The site on release factor glutamine methyltransferase from Pseudomonadota posed a problem of mixed chemistry: its largely helical surface set hydrophobic side chains among glutamines and basic residues, so a binder had to cover the nonpolar groups while accommodating their polar neighbours. The binder was a nanobody (VHH). All structures and changes in binding described here were computed from predicted interfaces, and none was measured.

Target sequence: MTRPEQSVDPVQTQQFRQLIAQRKQGHPVAHLTGQRGFWTLDLQVTPATLIPRPDTELLVELTLSKLKSGMSIADLGTGSGAIALALASERQDVQVIATDISAQALITAKLNAFQNQLQQVSFIRGQWLAAFAARSLDLIVSNPPYIEDTDPHLGQGDLRFEPRTALASGADGLDDLRVIVSQAAQVLRPGGWLLTEHGYLQSAAVQALFASSGFIEISAHQDFGGRDRVVMAQLPL

Starting nanobody sequence: QVQLVESGGGLVQAGGSLRLSCAASGFTNGYYILYWYRQAPGKEREWVAAIIVVDGWTEYADSVKGRFTISRDNAKNTVYLQMNSLKPEDTAVYYCYVFRGREYWGQGTQVTVSA

Modelled complex:
Amino acid sequence: MTRPEQSVDPVQTQQFRQLIAQRKQGHPVAHLTGQRGFWTLDLQVTPATLIPRPDTELLVELTLSKLKSGMSIADLGTGSGAIALALASERQDVQVIATDISAQALITAKLNAFQNQLQQVSFIRGQWLAAFAARSLDLIVSNPPYIEDTDPHLGQGDLRFEPRTALASGADGLDDLRVIVSQAAQVLRPGGWLLTEHGYLQSAAVQALFASSGFIEISAHQDFGGRDRVVMAQLPL
Amino acid sequence: QVQLVESGGGLVQAGGSLRLSCAASGFTNGYYILYWYRQAPGKEREWVAAIIVVDGWTEYADSVKGRFTISRDNAKNTVYLQMNSLKPEDTAVYYCYVFRGREYWGQGTQVTVSA
């Protein structure tokens, strides 16, 4: 670049200096750009939602392997809409419902649906499965909060700038997973599937939660780094 | 250049109504969320309502749902906050806000609800 001063607008220079200052404070790159790639989508992100993680794409892959035409499925705690929109982009023959207790998360997810031409996704404000009738869903998927409240990593790196309610889930990190697994056992149709992401040290505990709620065909799945990441199971017929 | 300018604040009796306006310029399309926030004296700034400008989808904080309505007029590049059934606890400086890689805040407009 040979003549930068001839092409530089004062507003662009101030914007660039502000981005550099925010990065020096440790603000996540996705917040500075306002975007994050996830699956095949480009998602707008805000401080009101979790920044989508690459490891969560395992949850999308596993869910797709269980989908059949005509299923009604729910993404619980949808955040920016990452999982729900990835699934809807691959399967237009499945009804996808995305829920979050955060109104700000839902409006972000709705914007992302509109921007990616996936407006067929339904958005419902609610706490986990409280608004769903018994035996009304074929599959439930969730990347819920699972970090322990006192985990020192919550004060480090990019996590400092994301909502605590999207990250932490009680003393052992399992408060939300307990609610989701218990409620899913009532809301799923016979033969329905539940898939959840969890922390890499939580696989055995999460499998036990599934078993004690009556799920069968319980399997644990690892991310590309070889760490336990997802538990998947089915209700009996 | 993004600019957000609020107007319409003032003094009103409890139970009354006001309409705030946010003139929003410098956006090339409507694919963004415009938020209203408010800040009462001695309190943290809190979210009130939001709208997706391109399609008009809205969300509200629980404390204002049913009393406040956010809307837009894209021909005028303006977003409105209609505030009905006002209470003294709605007294605050009201800000419009957009997040697109950085924060854009208006200067704020004072709303005072007398008992």

Residues were numbered sequentially along each chain, without an antibody numbering scheme. In the starting model, binder residues I33, I52, W57 and E59 gathered around target I107, while binder Y31, V54 and D55 met target F114 farther along the same helix. Framework residues Y37 and W47 of the binder engaged target Q104, and CDR3 reached a separate patch that included target Q18 and H31. Each mutant was made from, and compared with, the best design at that point, termed the parent sequence.

The F99M/R102H mutant showed reduced predicted binding to the target. In CDR3, F99 had rested against target H31, T46 and P47, of which methionine retained only H31. Histidine at position 102 gave up the arginine's hydrogen bond to target Q18 and lay against Q15 and L19 instead. The decline could not be assigned to either mutation alone, and neither was kept.

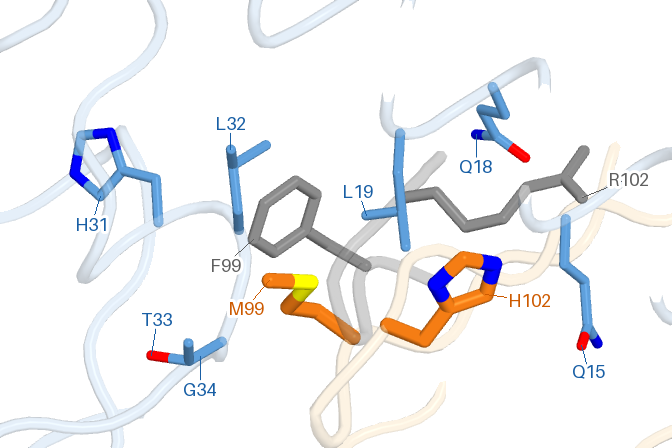
F99M and R102H near target Q15, Q18, L19 and H31, with old side chains in gray, new ones in orange and target residues in blue. The close-ups each come from a single predicted structure, whose polar contacts are dashed; the description keeps to bonds found in a majority of the models.

With the E59D mutation, binding was predicted to fall sharply relative to the parent sequence. E59, in CDR2, had lain against target A103 and I107, whereas the mutant could not be placed reliably on the target. Aspartate preserves the charge but is one methylene shorter, which suggested that reach mattered here. Glutamate was retained.

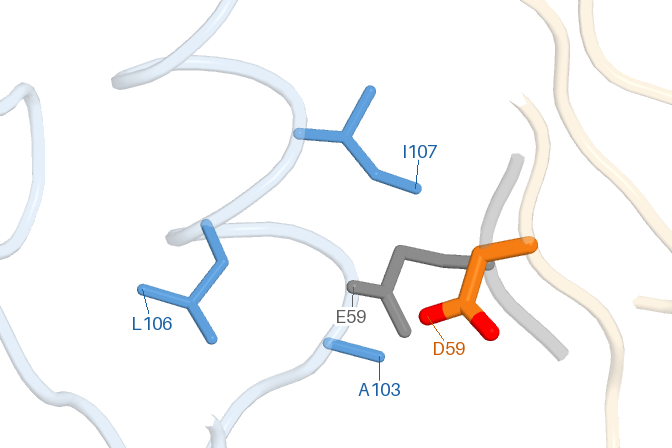
E59D beside target A103, L106 and I107.

Relative to the parent sequence, W57Y made the nanobody an equivalent binder in the model. Tyrosine at this CDR2 position contacted target I107 and K110, as tryptophan had, so the larger indole ring appeared to offer no particular advantage. The mutation was not adopted.

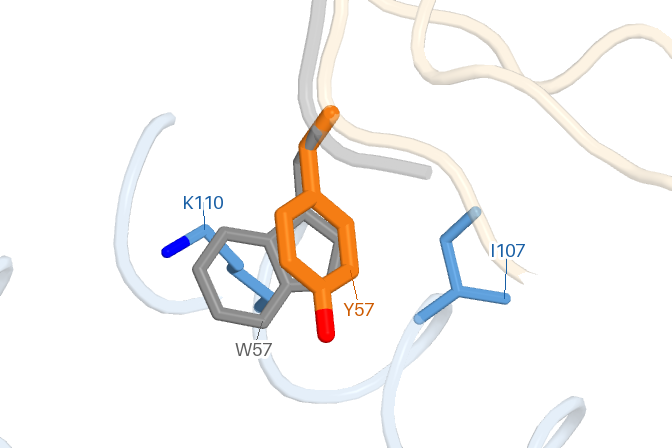
W57Y with target I107 and K110.

The F99N mutant showed essentially unchanged predicted binding. The small amide only grazed target P47, where the phenyl ring had covered H31, T46 and P47. This implied that the ring's packing contributed little net benefit, and the parent sequence stayed as it was.

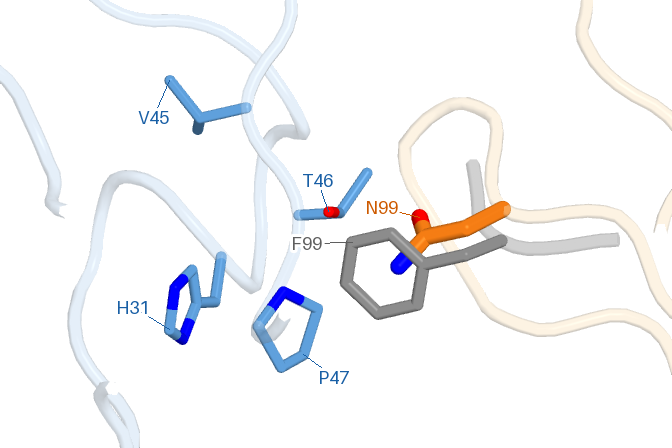
F99N near target H31, V45, T46 and P47.

Once R102S was introduced, binding was expected to stay level with the parent sequence. Serine lost the hydrogen bond to target Q18 and made only marginal contact with L19 and Q22. Arginine may have gained little from that bond, given the cost of ordering a long, flexible side chain. Serine was not carried forward.

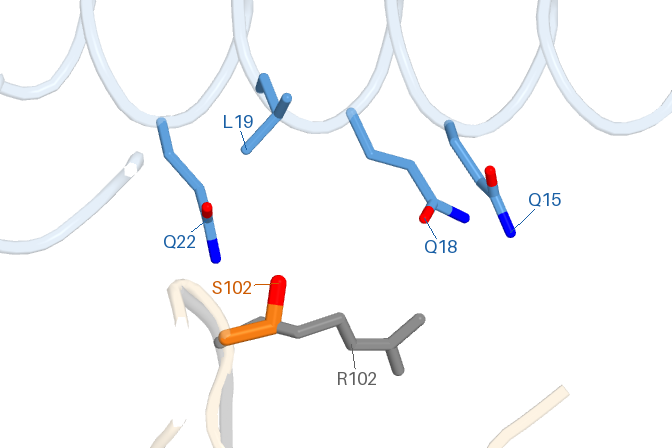
R102S among target Q15, Q18, L19 and Q22.

Compared with the parent sequence, A50L/F99L made the nanobody a far poorer predicted binder. A50, in CDR2, had just reached target I107, and F99 had contacted target H31, T46 and P47, but no dependable complex emerged for the mutant. Since position 99 had tolerated asparagine, crowding by leucine at position 50 was a plausible cause, although this was not isolated. Both mutations were discarded.

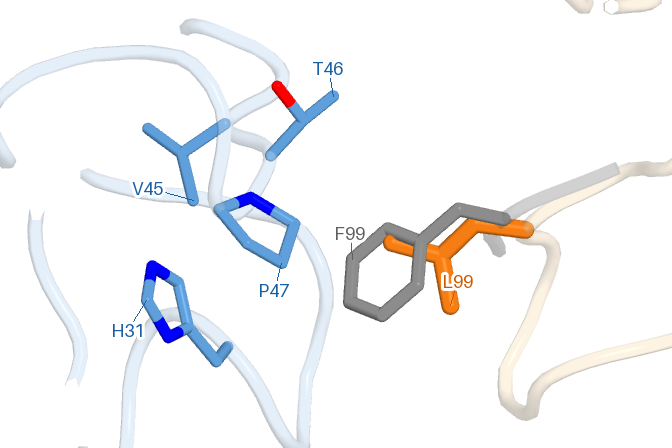
F99L, overlaid on the parent pose, with target H31, V45, T46 and P47.

The G30R mutant showed about the same computed binding as the parent sequence. Neither glycine nor arginine at this CDR1 position made a persistent contact with the target. Elsewhere, binder K65 no longer sat close to the like-charged target R125, but this brought no evident benefit, and glycine was kept.

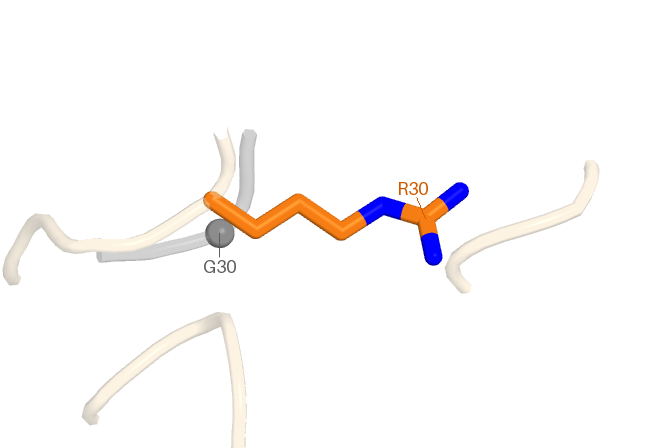
G30R, with no target residue near enough to be drawn.

With Y35L and V54F together, binding was expected to drop steeply. In the parent sequence, Y35 of CDR1 had lightly touched target T46, Q104 and T108, and V54 of CDR2 had rested on target F114. The mutant had no well-defined binding orientation, leaving it unclear whether the loss of one ring, the addition of another or both were responsible. The pair was dropped.

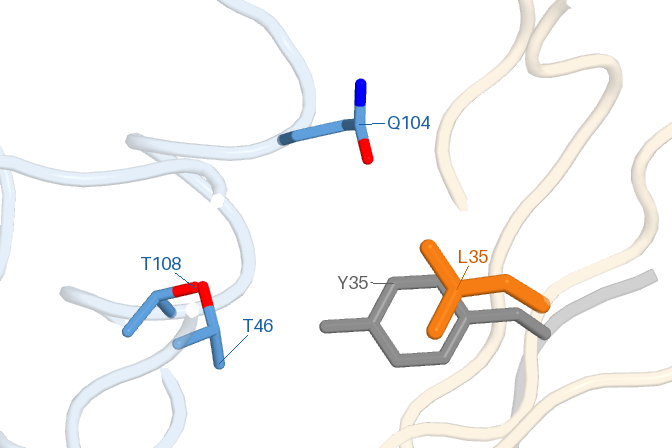
Y35L near target T46, Q104 and T108.

Relative to the parent sequence, R102Y made the nanobody a better predicted binder. Tyrosine preserved a hydrogen bond to target Q18 and added packing against Q15 and Q18. Its flat ring and polar hydroxyl probably suited this glutamine-rich helix by supplying surface contact and hydrogen bonding from one fairly rigid side chain. R102Y entered the parent sequence.

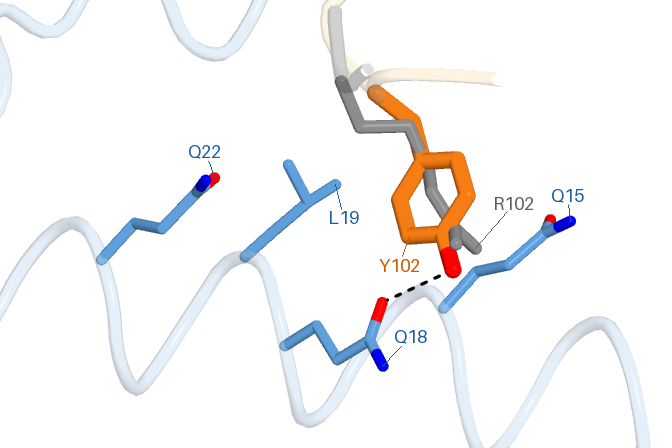
R102Y with target Q15, Q18, L19 and Q22.

The I52Y/Y102F mutant showed greatly reduced predicted binding. I52, in CDR2, had nestled among target I107, K110 and L111, and Y102 had formed a hydrogen bond to target Q18. The model could not position the mutant with confidence. Tyrosine may have been too large for the first site, and phenylalanine lacked the hydroxyl at the second, but these effects were not separated. Neither mutation was kept.

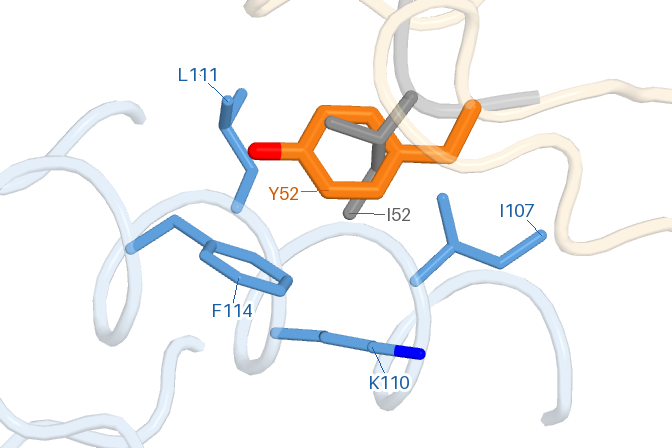
I52Y beside target I107, K110, L111 and F114.

Once Y35W was introduced, binding was expected to increase over the parent sequence. Tyrosine had only skimmed target T46, Q104 and T108, whereas tryptophan packed against Q104 and I107. The broader ring apparently bridged a gap between CDR1 and the target helix. Y35W was carried forward alongside R102Y.

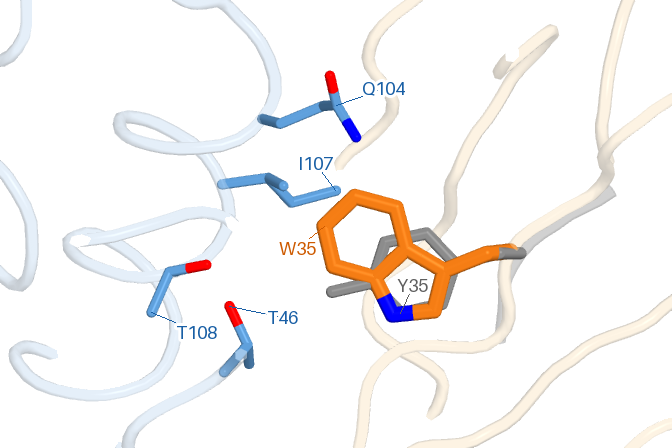
Y35W near target T46, Q104, I107 and T108.

Against this parent sequence, D55N/W57D made the nanobody a better binder in the model. Within CDR2, N55 stayed on target F114 as aspartate had, while D57 gave up the tryptophan's packing on target I107 and K110 and merely brushed I107. Binder E59, however, gained a salt bridge to target K110. Removing the indole may have let that lysine approach the glutamate, and moving a negative charge from position 55 to 57 may have helped. Neither mutation was tested alone, and both joined the parent sequence.

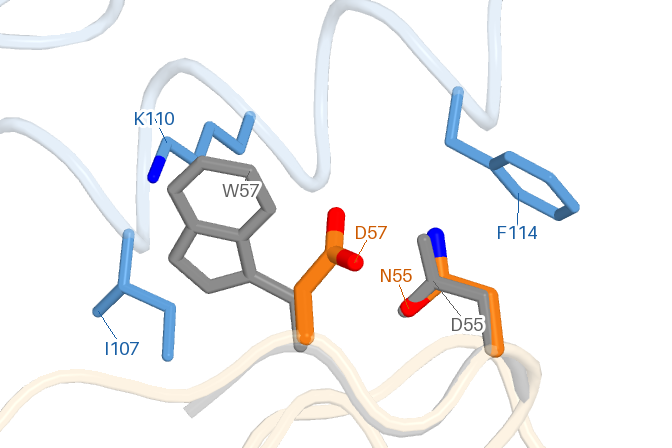
D55N and W57D with target I107, K110 and F114.

The G101L mutant showed weaker predicted binding. G101, in CDR3, had made glancing contacts with target L19, Q22 and the stretch from H31 to G34. Leucine kept only light contact with L19, L32 and T33, and the adjacent binder residue Y102 lost its packing on target Q18. The added side chain seemed to displace the loop, and glycine was retained.

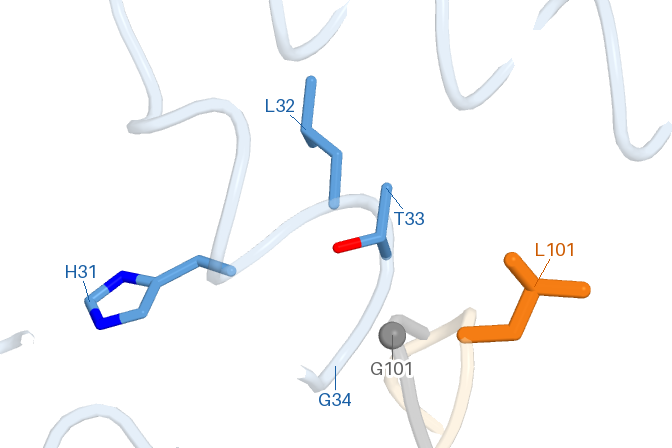
G101L alongside target H31, L32, T33 and G34.

With A50F in place, binding was expected to fall far below that of the parent sequence. Alanine by now packed against target I107, and phenylalanine extended the contact to A103 and Q104. In exchange, binder W35 and E59 lost their packing on I107, and binder Y37 lost its hydrogen bond to Q104. The ring appeared to act as a wedge, making its own contacts at its neighbours' expense, and it was rejected.

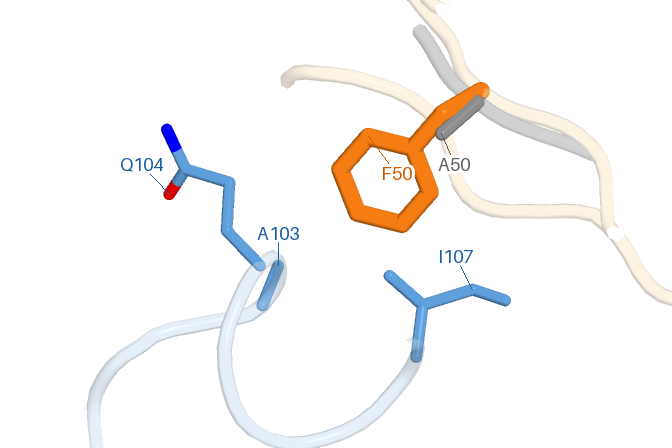
A50F beside target A103, Q104 and I107.

Relative to the parent sequence, I33L/E59I made the nanobody a poorer predicted binder. In CDR1, L33 contacted target I107, T108 and L111 just as isoleucine had. I59 still lay against target A103 and I107 but could not form the salt bridge to K110. Binder W47 replaced Y37 as a hydrogen-bond partner of target Q104, and binder A50 no longer packed on I107. The missing charge pair was a likely contributor, although an effect of I33L could not be excluded. Neither mutation was adopted.

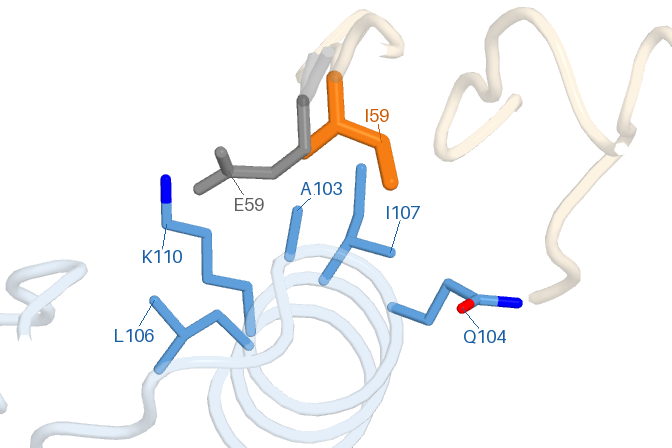
E59I with target A103, Q104, I107 and K110.

The best design overall therefore carried Y35W, D55N, W57D and R102Y. It was predicted to bind far better than the starting nanobody, and its interface was modelled with confidence.

Final sequence: QVQLVESGGGLVQAGGSLRLSCAASGFTNGYYILWWYRQAPGKEREWVAAIIVVNGDTEYADSVKGRFTISRDNAKNTVYLQMNSLKPEDTAVYYCYVFRGYEYWGQGTQVTVSA

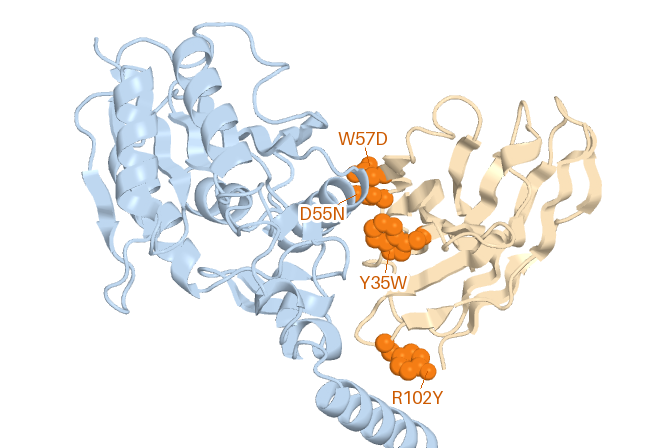
The whole final complex, with the target in pale blue, the binder in pale orange and side chains that differ from the start as orange spheres.

Taken together, the predictions favored a closely fitted nonpolar surface against the target helix running from A103 to Q115. Binder I33, W35, A50 and I52 surrounded target I107, with a broad aromatic preferred at position 35, a small residue at 50 and branched aliphatic side chains retained at 33 and 52. Binder Y31, V54 and N55 covered target F114, and binder W47 met target A103 and Q104. Polar contacts bordered this surface, pairing binder Y37 with target Q104, binder D62 with target R125, and a glutamate at position 59 with target K110. That last salt bridge appeared once asparagine and aspartate occupied positions 55 and 57. In CDR3, the models favored glycine at 101 and, at 102, an aromatic residue able to hydrogen-bond to target Q18.

Single mutations at binder positions 30 and 99 made little predicted difference. The changes most clearly disfavored were added bulk at 50 or 101 and a shorter acid at 59. Aromatic residues at 52 or 54, leucine at 35 and loss of charge at 59 also warranted caution, although each was tested only alongside a second mutation.